Mutating a minibinder against a bacterial four-helix bundle protein

The target was a four-helix bundle protein from the bacterial candidate phyla. Its binding site lay mostly on helices, with loops at the edges, and combined hydrophobic patches with charged side chains.

Target sequence: MSNQIQNPNDSKGEPLVPYGASKKRYDLGERTAKFGEEIIEFCQSLPNMLVNRPLINQLVRAGTSIGANYMEADGAESKKDFQHKISIAKKESKETMHWLRMVAKANPAKQEKCRTLWKEAHEFTLIFSSILKKKK

Starting binder, 63 residues: EKLEELIKDFKENLPKKLKEAVEEYEEYKKNGEKEDLEDLLERAFRSALDAFIIKLKVEIKFQ

A model of the two together, with the target as the first chain:
Amino acid sequence: MSNQIQNPNDSKGEPLVPYGASKKRYDLGERTAKFGEEIIEFCQSLPNMLVNRPLINQLVRAGTSIGANYMEADGAESKKDFQHKISIAKKESKETMHWLRMVAKANPAKQEKCRTLWKEAHEFTLIFSSILKKKK
Amino acid sequence: EKLEELIKDFKENLPKKLKEAVEEYEEYKKNGEKEDLEDLLERAFRSALDAFIIKLKVEIKFQ
């Protein structure tokens, strides 16, 4: 009998930050969390094909890990710990770009959505790289 | 001191990020891809600002 990993996933309704009233400030935590949600929704839209199953597994893990590691960085107790968690978030962002390329190959009809998500993941890599860069 | 350095760094890096976005646009155009220059510039600006704000928060938190 295979072991099941506890899935913290709640099938929640649309989270409801009202448009126009909510986030006008730069909140990377919210932005990375929203990206993870978009990755989940995108993966749910993919055809039920055998090739998609391992790709979805990797894409969901990597895409949702970006925000998870950023939130751990936000709670860091030292600058070194913060930088370590940001470096992990950057790595997960780059991996997400890779899996989006793979999903786009397997699902040509979804190429435009993959490109949109890829651009956001790419922006995360740039942001995290800039955060990690030290002024001399 | 550090806050002034971060502001100076942002002022120096923002034009570079915007220039990179223009160069990306020109490369996409050369390859026959249709991209929106205003979108690329907005994304570059947002990314630079986000990084600056986070660096500022970190310097304040761990001073």
């Amino acid at each position: 009998m295979s072991n099941q990993i506890q899935n913290p996933n709640d099938s929640k309704g649309e989270p409801l930050v009202p448009y126009g009233a909510s986030k006008k400030r730069y909140d990377l935590g919210e932005r990375t969390a929203k990206f993870g949600e978009e990755i989940i929704e995108f993966c749910q839209s993919l055809p039920n094909m055998l090739v998609n199953r391992p790709l979805i597994n990797q894409l969901v893990r990597a895409g949702t890990s970006i925000g998870a590691n950023y939130m751990e960085a936000d709670g860091a107790e030292s600058k070194k710990d913060f930088q370590h968690k940001i470096s992990i978030a950057k790595k997960e962002s780059k991996e997400t770009m890779h899996w989006l390329r793979m999903v786009a190959k397997a699902n040509p009809a979804k190429q435009e959505k993959c490109r949109t998500l890829w651009k956001e993941a790419h922006e995360f890599t740039l942001i995290f790289s800039s955060i990690l860069k030290k002024k001399k | 001191e550090k806050l002034e350095e971060l502001i100076k760094d942002f002022k120096e890096n923002l034009p570079k990020k915007l220039k990179e976005a223009v160069e990306e646009y020109e490369e996409y155009k050369k390859n026959g891809e249709k991209e929106d220059l205003e979108d690329l510039l907005e994304r570059a600006f947002r990314s630079a600002l986000d990084a600056f704000i986070i660096k500022l928060k970190v310097e304040i938190k761990f001073q």

At the start, the binder's second helix made most of the contacts. It ran past target Y26, R31, E123 and I127, over a patch formed by L28, Y70, F82 and I131, and ended at the target loop from A76 to S78. All structures and binding changes described here came from computational prediction, and none was observed in an experiment. Each step mutated the best binder so far, called the parent, and its mutations were carried forward only if predicted binding improved.

1. Introducing D50R+I54Y into the binder decreased its predicted affinity for the target. In the parent's second helix, D50 formed a salt bridge with target R31 and lay against Y26, while I54 sat among target L28, Y70, F82 and I131. The variant could not be placed reliably on the target. Arginine may have been repelled by target R31, and tyrosine may have been too large or polar for the hydrophobic patch, but the two effects could not be separated.

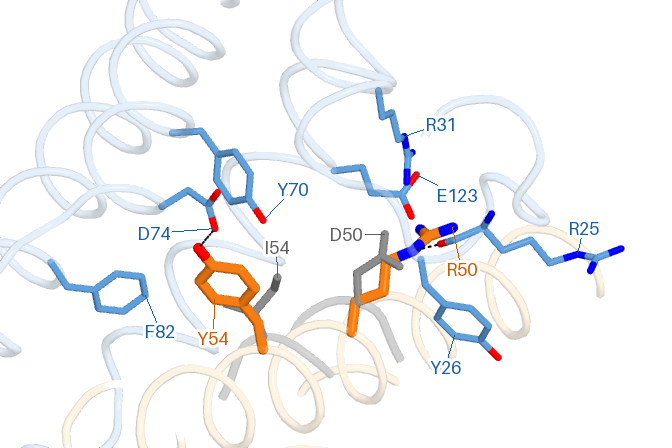
D50R+I54Y with target R25, Y26, R31, Y70, D74, F82 and E123, showing old side chains in gray, new ones in orange and target residues in blue. Here and below, any dashes link polar atoms that lie close in one sampled model; some don't hold up in repeat predictions, and the text doesn't count them.

2. Given R43K, the model expected diminished binding. Binder R43, on the second helix, formed salt bridges with target E120 and E123, despite lying near the positive R31. No dependable structure emerged for the variant. Lysine kept the charge, so the loss suggested that arginine's longer reach and broad guanidinium group were better suited to these glutamates.

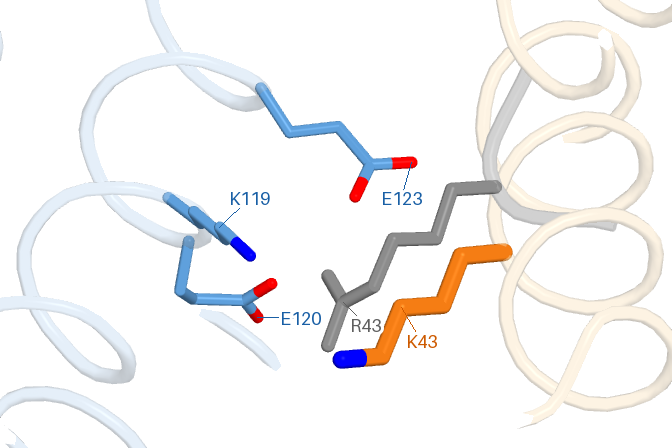
R43K with target K119, E120 and E123.

3. The D9S binder was predicted to bind about as strongly as the parent. D9, on the first helix, only grazed target K135, so there was probably little to lose. The variant's position on the target was uncertain, leaving the serine's contacts unknown.

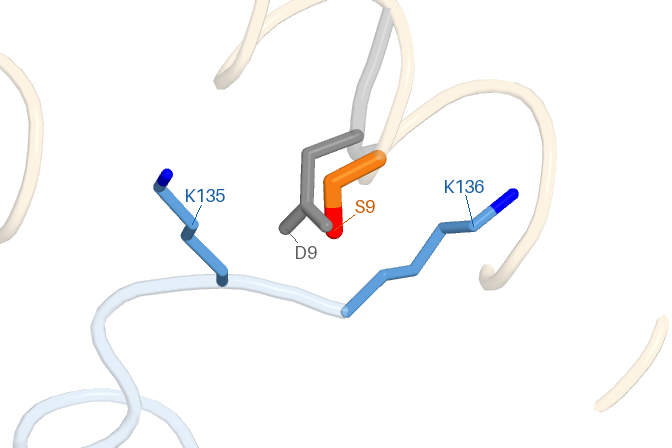
D9S with target K135 and K136.

4. The modelled complex between the target and the S47Q variant was about as tight as the parent's. S47, on the second helix, rested against target I127. Glutamine kept that contact and also reached target E123, packing against it and forming a hydrogen bond. The cost of ordering a long, flexible side chain may have offset these gains. Elsewhere, some packing was added, but binder K16 came near the like charge of target K133.

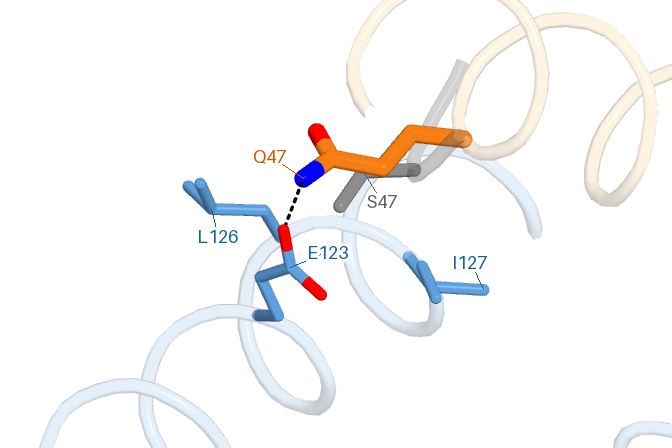
S47Q with target E123, L126 and I127.

5. Introduced into the binder, L49M gave a predicted affinity that was essentially conserved. Leucine and methionine both lay against target Y26 from the second helix, and either nonpolar side chain appeared adequate beside the ring. An added contact between binder F62 and target A76 brought no evident benefit.

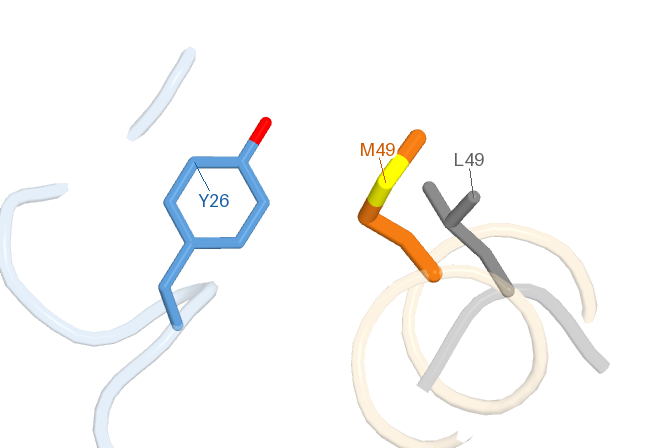
L49M with target Y26.

6. With Y28A+R46K, the binder was predicted to hold the target less firmly. Binder Y28, on the first helix, had only brushed target R115, whereas R46, on the second, lay against target Y26. The model could not settle on a bound arrangement for the variant. Lysine may have covered the aromatic ring less well than arginine's flat guanidinium, or removing the tyrosine may have loosened the binder's own fold. Neither mutation was tested alone.

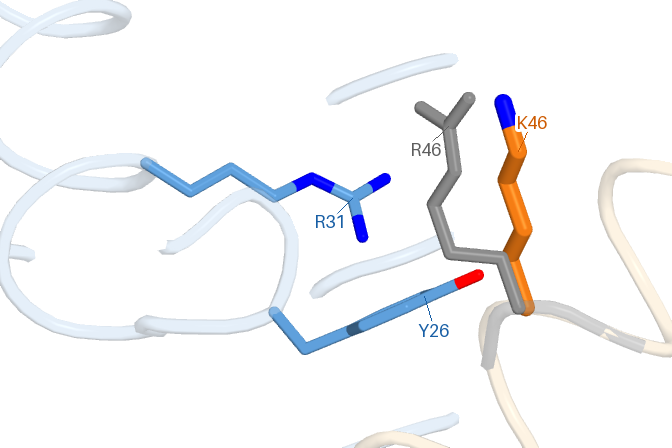
R46K with target Y26 and R31.

7. Introducing K8E left the binder's computed affinity about unchanged. Neither residue at this first-helix position made a lasting contact with the target, which probably explained why even a charge reversal was tolerated.

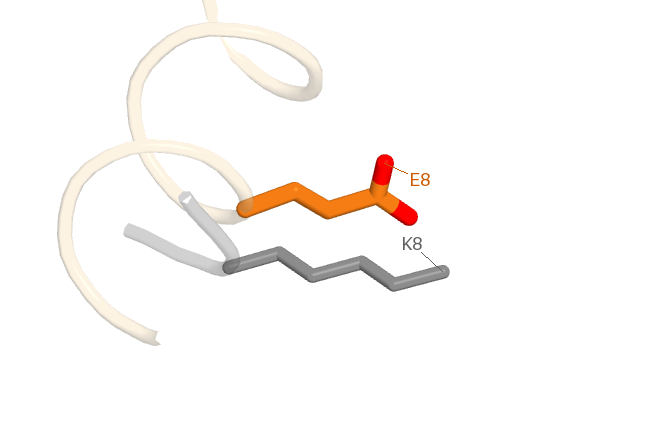
K8E, with no target residue near enough to be drawn.

8. Given K55A, the model expected weaker binding. K55, on the second helix, donated a hydrogen bond to the backbone of target S130 and packed against I131. The variant gave no trustworthy complex, but alanine lacks both the amino group and the long hydrocarbon stem of lysine, so it plausibly gave up both interactions.

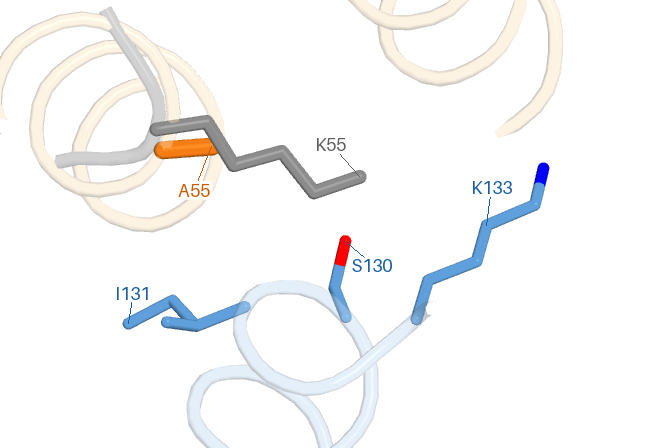
K55A with target S130, I131 and K133.

9. On evaluation, the S47D binder was predicted to bind about as well as the parent. Aspartate retained serine's contact with target I127 and added a salt bridge to R31, but it also sat close to the negative E123. With opposite target charges flanking this position, attraction and repulsion may have cancelled.

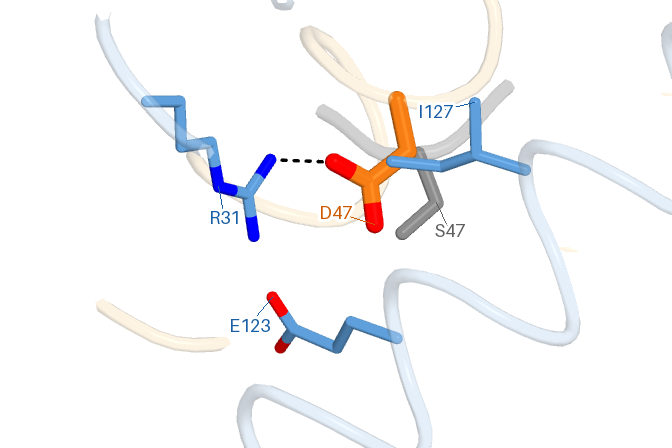
S47D with target R31, E123 and I127.

10. The complex with the F62H variant was computed to be about as tight as the parent's. F62, at the end of the second helix, lay across target E77, S78 and K79. Histidine kept the first two contacts and formed a hydrogen bond to the backbone of target A76, apparently trading packing for a polar interaction. Elsewhere, binder V58 lost contact with target K79, while binder R46 paired with target E123 and binder A51 met target S130.

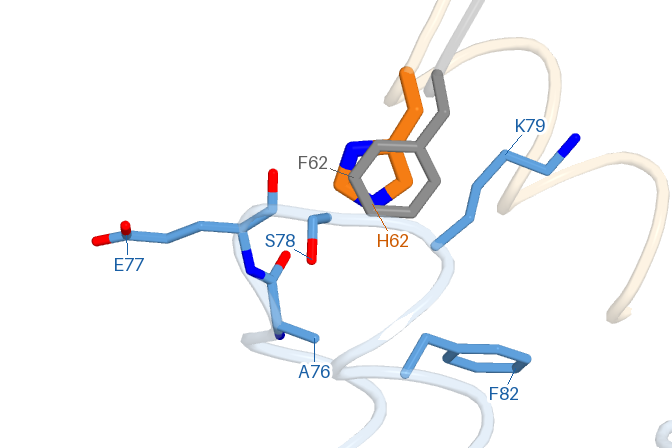
F62H with target A76, E77, S78, K79 and F82.

11. Introduced together, E24T+L49N gave a predicted affinity close to the parent's. Position 24, on the first helix, had no persistent target contact before or after. Asparagine at 49 lost the leucine's packing against target Y26, while binder R43 gained a contact with target K119. The leucine contact therefore seemed dispensable, unless the other changes had compensated for it.

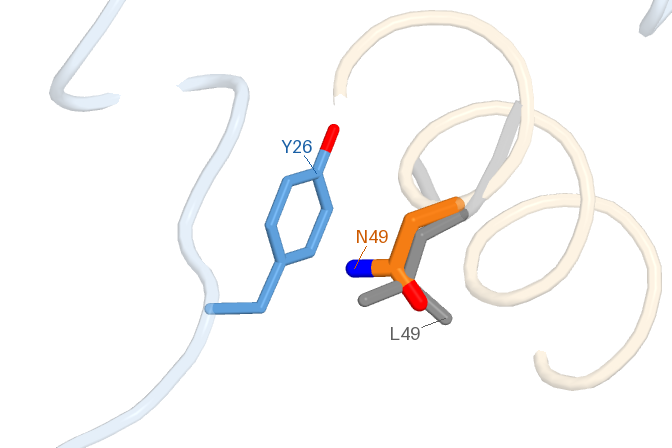
L49N with target Y26.

12. With E35D+K55L, the modelled binder held the target about as firmly as the parent did. In the binder's loop, E35 had formed a salt bridge with target K119, and aspartate paired with both R115 and K119. Leucine at 55 lost the hydrogen bond to target S130 but still packed against I131, and binder K17 picked up a hydrogen bond to S130. Set beside K55A, this suggested that hydrocarbon bulk mattered at 55, although E35D could have masked a loss. The starting design remained the parent.

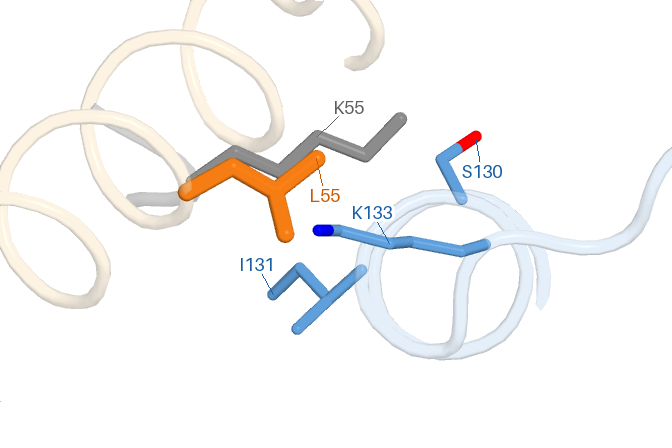
K55L with target S130, I131 and K133.

13. Introducing A51V greatly increased the binder's predicted affinity, and the variant became the parent. Alanine, on the second helix, had scarcely reached target I127, S130 and I131, whereas valine packed against all three. Its extra methyl groups probably filled a gap beside the two isoleucines, burying hydrophobic surface with little flexibility to lose. Polar contacts shifted too: binder K17 gained a salt bridge to target E123 as binder R43 lost its own. Binder K55 gained a hydrogen bond to the target backbone at K133, and binder K61 lost one at D74.

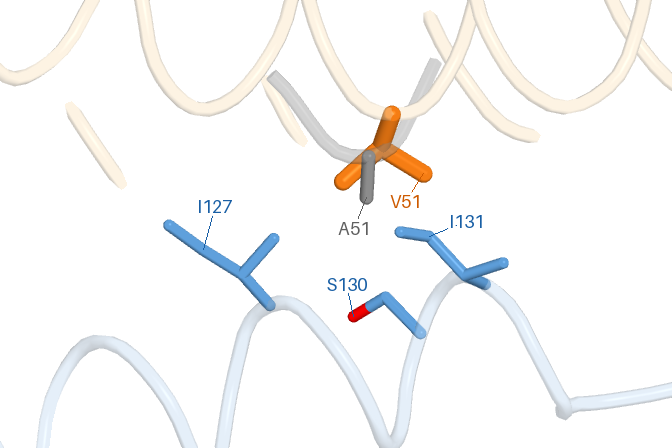
A51V with target I127, S130 and I131.

14. Given V58D, the model expected sharply diminished binding. V58, on the second helix, had nestled against target K79 and F82, and the variant could not be positioned with confidence. Although aspartate might have paired with the lysine, losing nonpolar packing and stripping water from a carboxylate beside a phenyl ring probably cost much more.

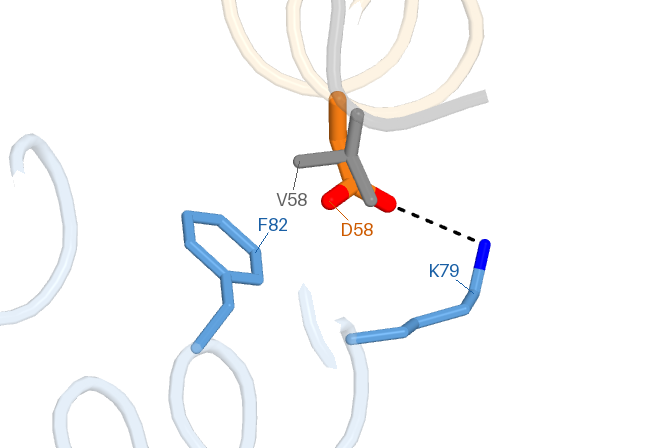
V58D with target K79 and F82.

15. The K17Y binder was predicted to bind more strongly than the parent, and the mutation was kept alongside A51V. K17, on the first helix, had formed a salt bridge with target E123. Tyrosine instead packed against target I127 and made hydrogen bonds to S130 and the backbone of L126. A rigid ring with a hydroxyl tip appeared to suit this partly hydrophobic, partly polar surface. Nearby, binder D9 and E12 gained salt bridges to target K133, with E12 losing one to K135, and binder K2 came near that same positive K135.

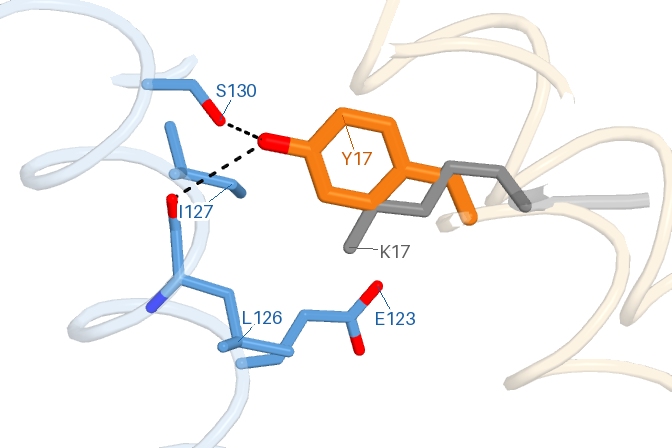
K17Y with target E123, L126, I127 and S130.

16. The complex with the F62H variant, now built on A51V+K17Y, was predicted to be less tight than the parent's, so F62 stayed. Histidine touched target E77, S78 and K79 just as phenylalanine had, and the contacts did not explain the loss. The hydrogen bond to target A76 seen in step 10 was absent, which may have been why a mutation tolerated in one parent was costly in another.

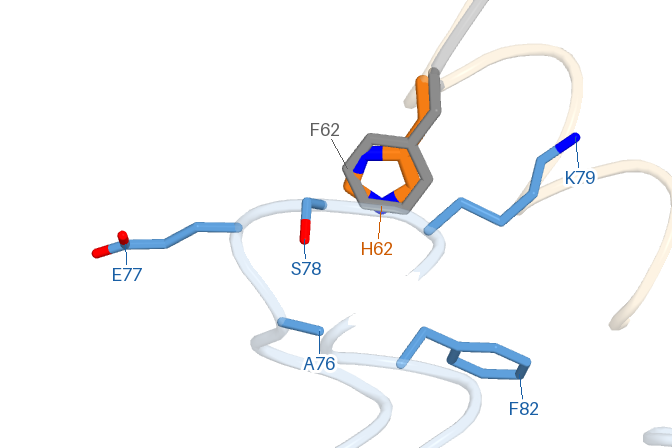
F62H with target A76, E77, S78, K79 and F82.

17. Introduced into the binder, E1D+S47N gave an improved predicted affinity, and both mutations were kept. Position 1 had no stable target contact in either form. In this parent, S47 hydrogen-bonded to target R31 and touched I127. Asparagine preserved both interactions and added a hydrogen bond to E123, although binder Y17 and E20 lost packing against target I127 and L126, respectively. A short, neutral amide could plausibly link the two opposite charges without aspartate's repulsion or glutamine's extra flexibility. However, S47N was not isolated from E1D, and the other substitutions at 47 had been made in an earlier parent.

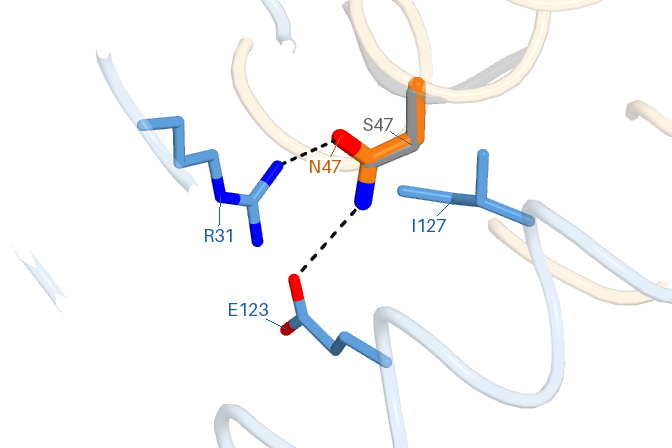
S47N with target R31, E123 and I127.

The best design overall was the product of step 17, carrying E1D+K17Y+S47N+A51V. It was predicted to bind far better than the starting binder, and its interface was modelled with confidence.

Final binder: DKLEELIKDFKENLPKYLKEAVEEYEEYKKNGEKEDLEDLLERAFRNALDVFIIKLKVEIKFQ

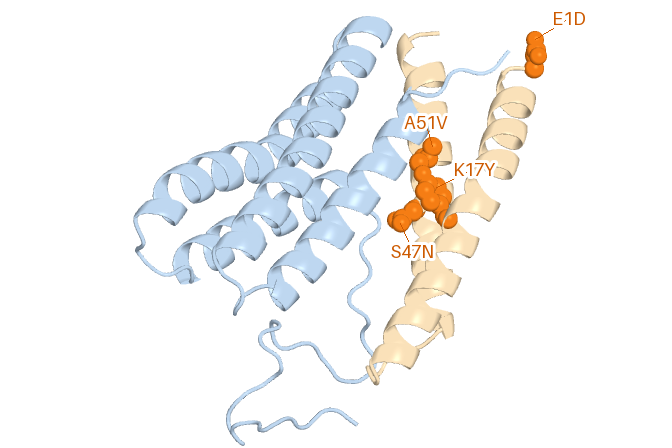
The whole final complex, with the target in pale blue, the binder in pale orange and the side chains that differ from the start as orange spheres.

Taken together, the predictions favored a hydrophobic ridge along the binder's second helix. Valine at 51, against target I127, S130 and I131, gave the clearest gain. Binder I54 and V58 continued the ridge over target F82, and binder F62 covered target E77 to K79. On the first helix, the predictions preferred tyrosine to lysine at 17, where it combined packing with hydrogen bonds around target L126 and S130.

Beside the ridge, the favored design had arginine at 43 facing target E123, a small neutral hydrogen-bonding residue at 47 between target R31 and E123, and a side chain at 55 long enough to reach target I131. Binder positions 8, 9 and 49 tolerated the substitutions tried. The predictions argued most strongly against aspartate at 58, and also against alanine at 55, lysine at 43, histidine at 62 in the improved interface, and the pairs D50R+I54Y and Y28A+R46K.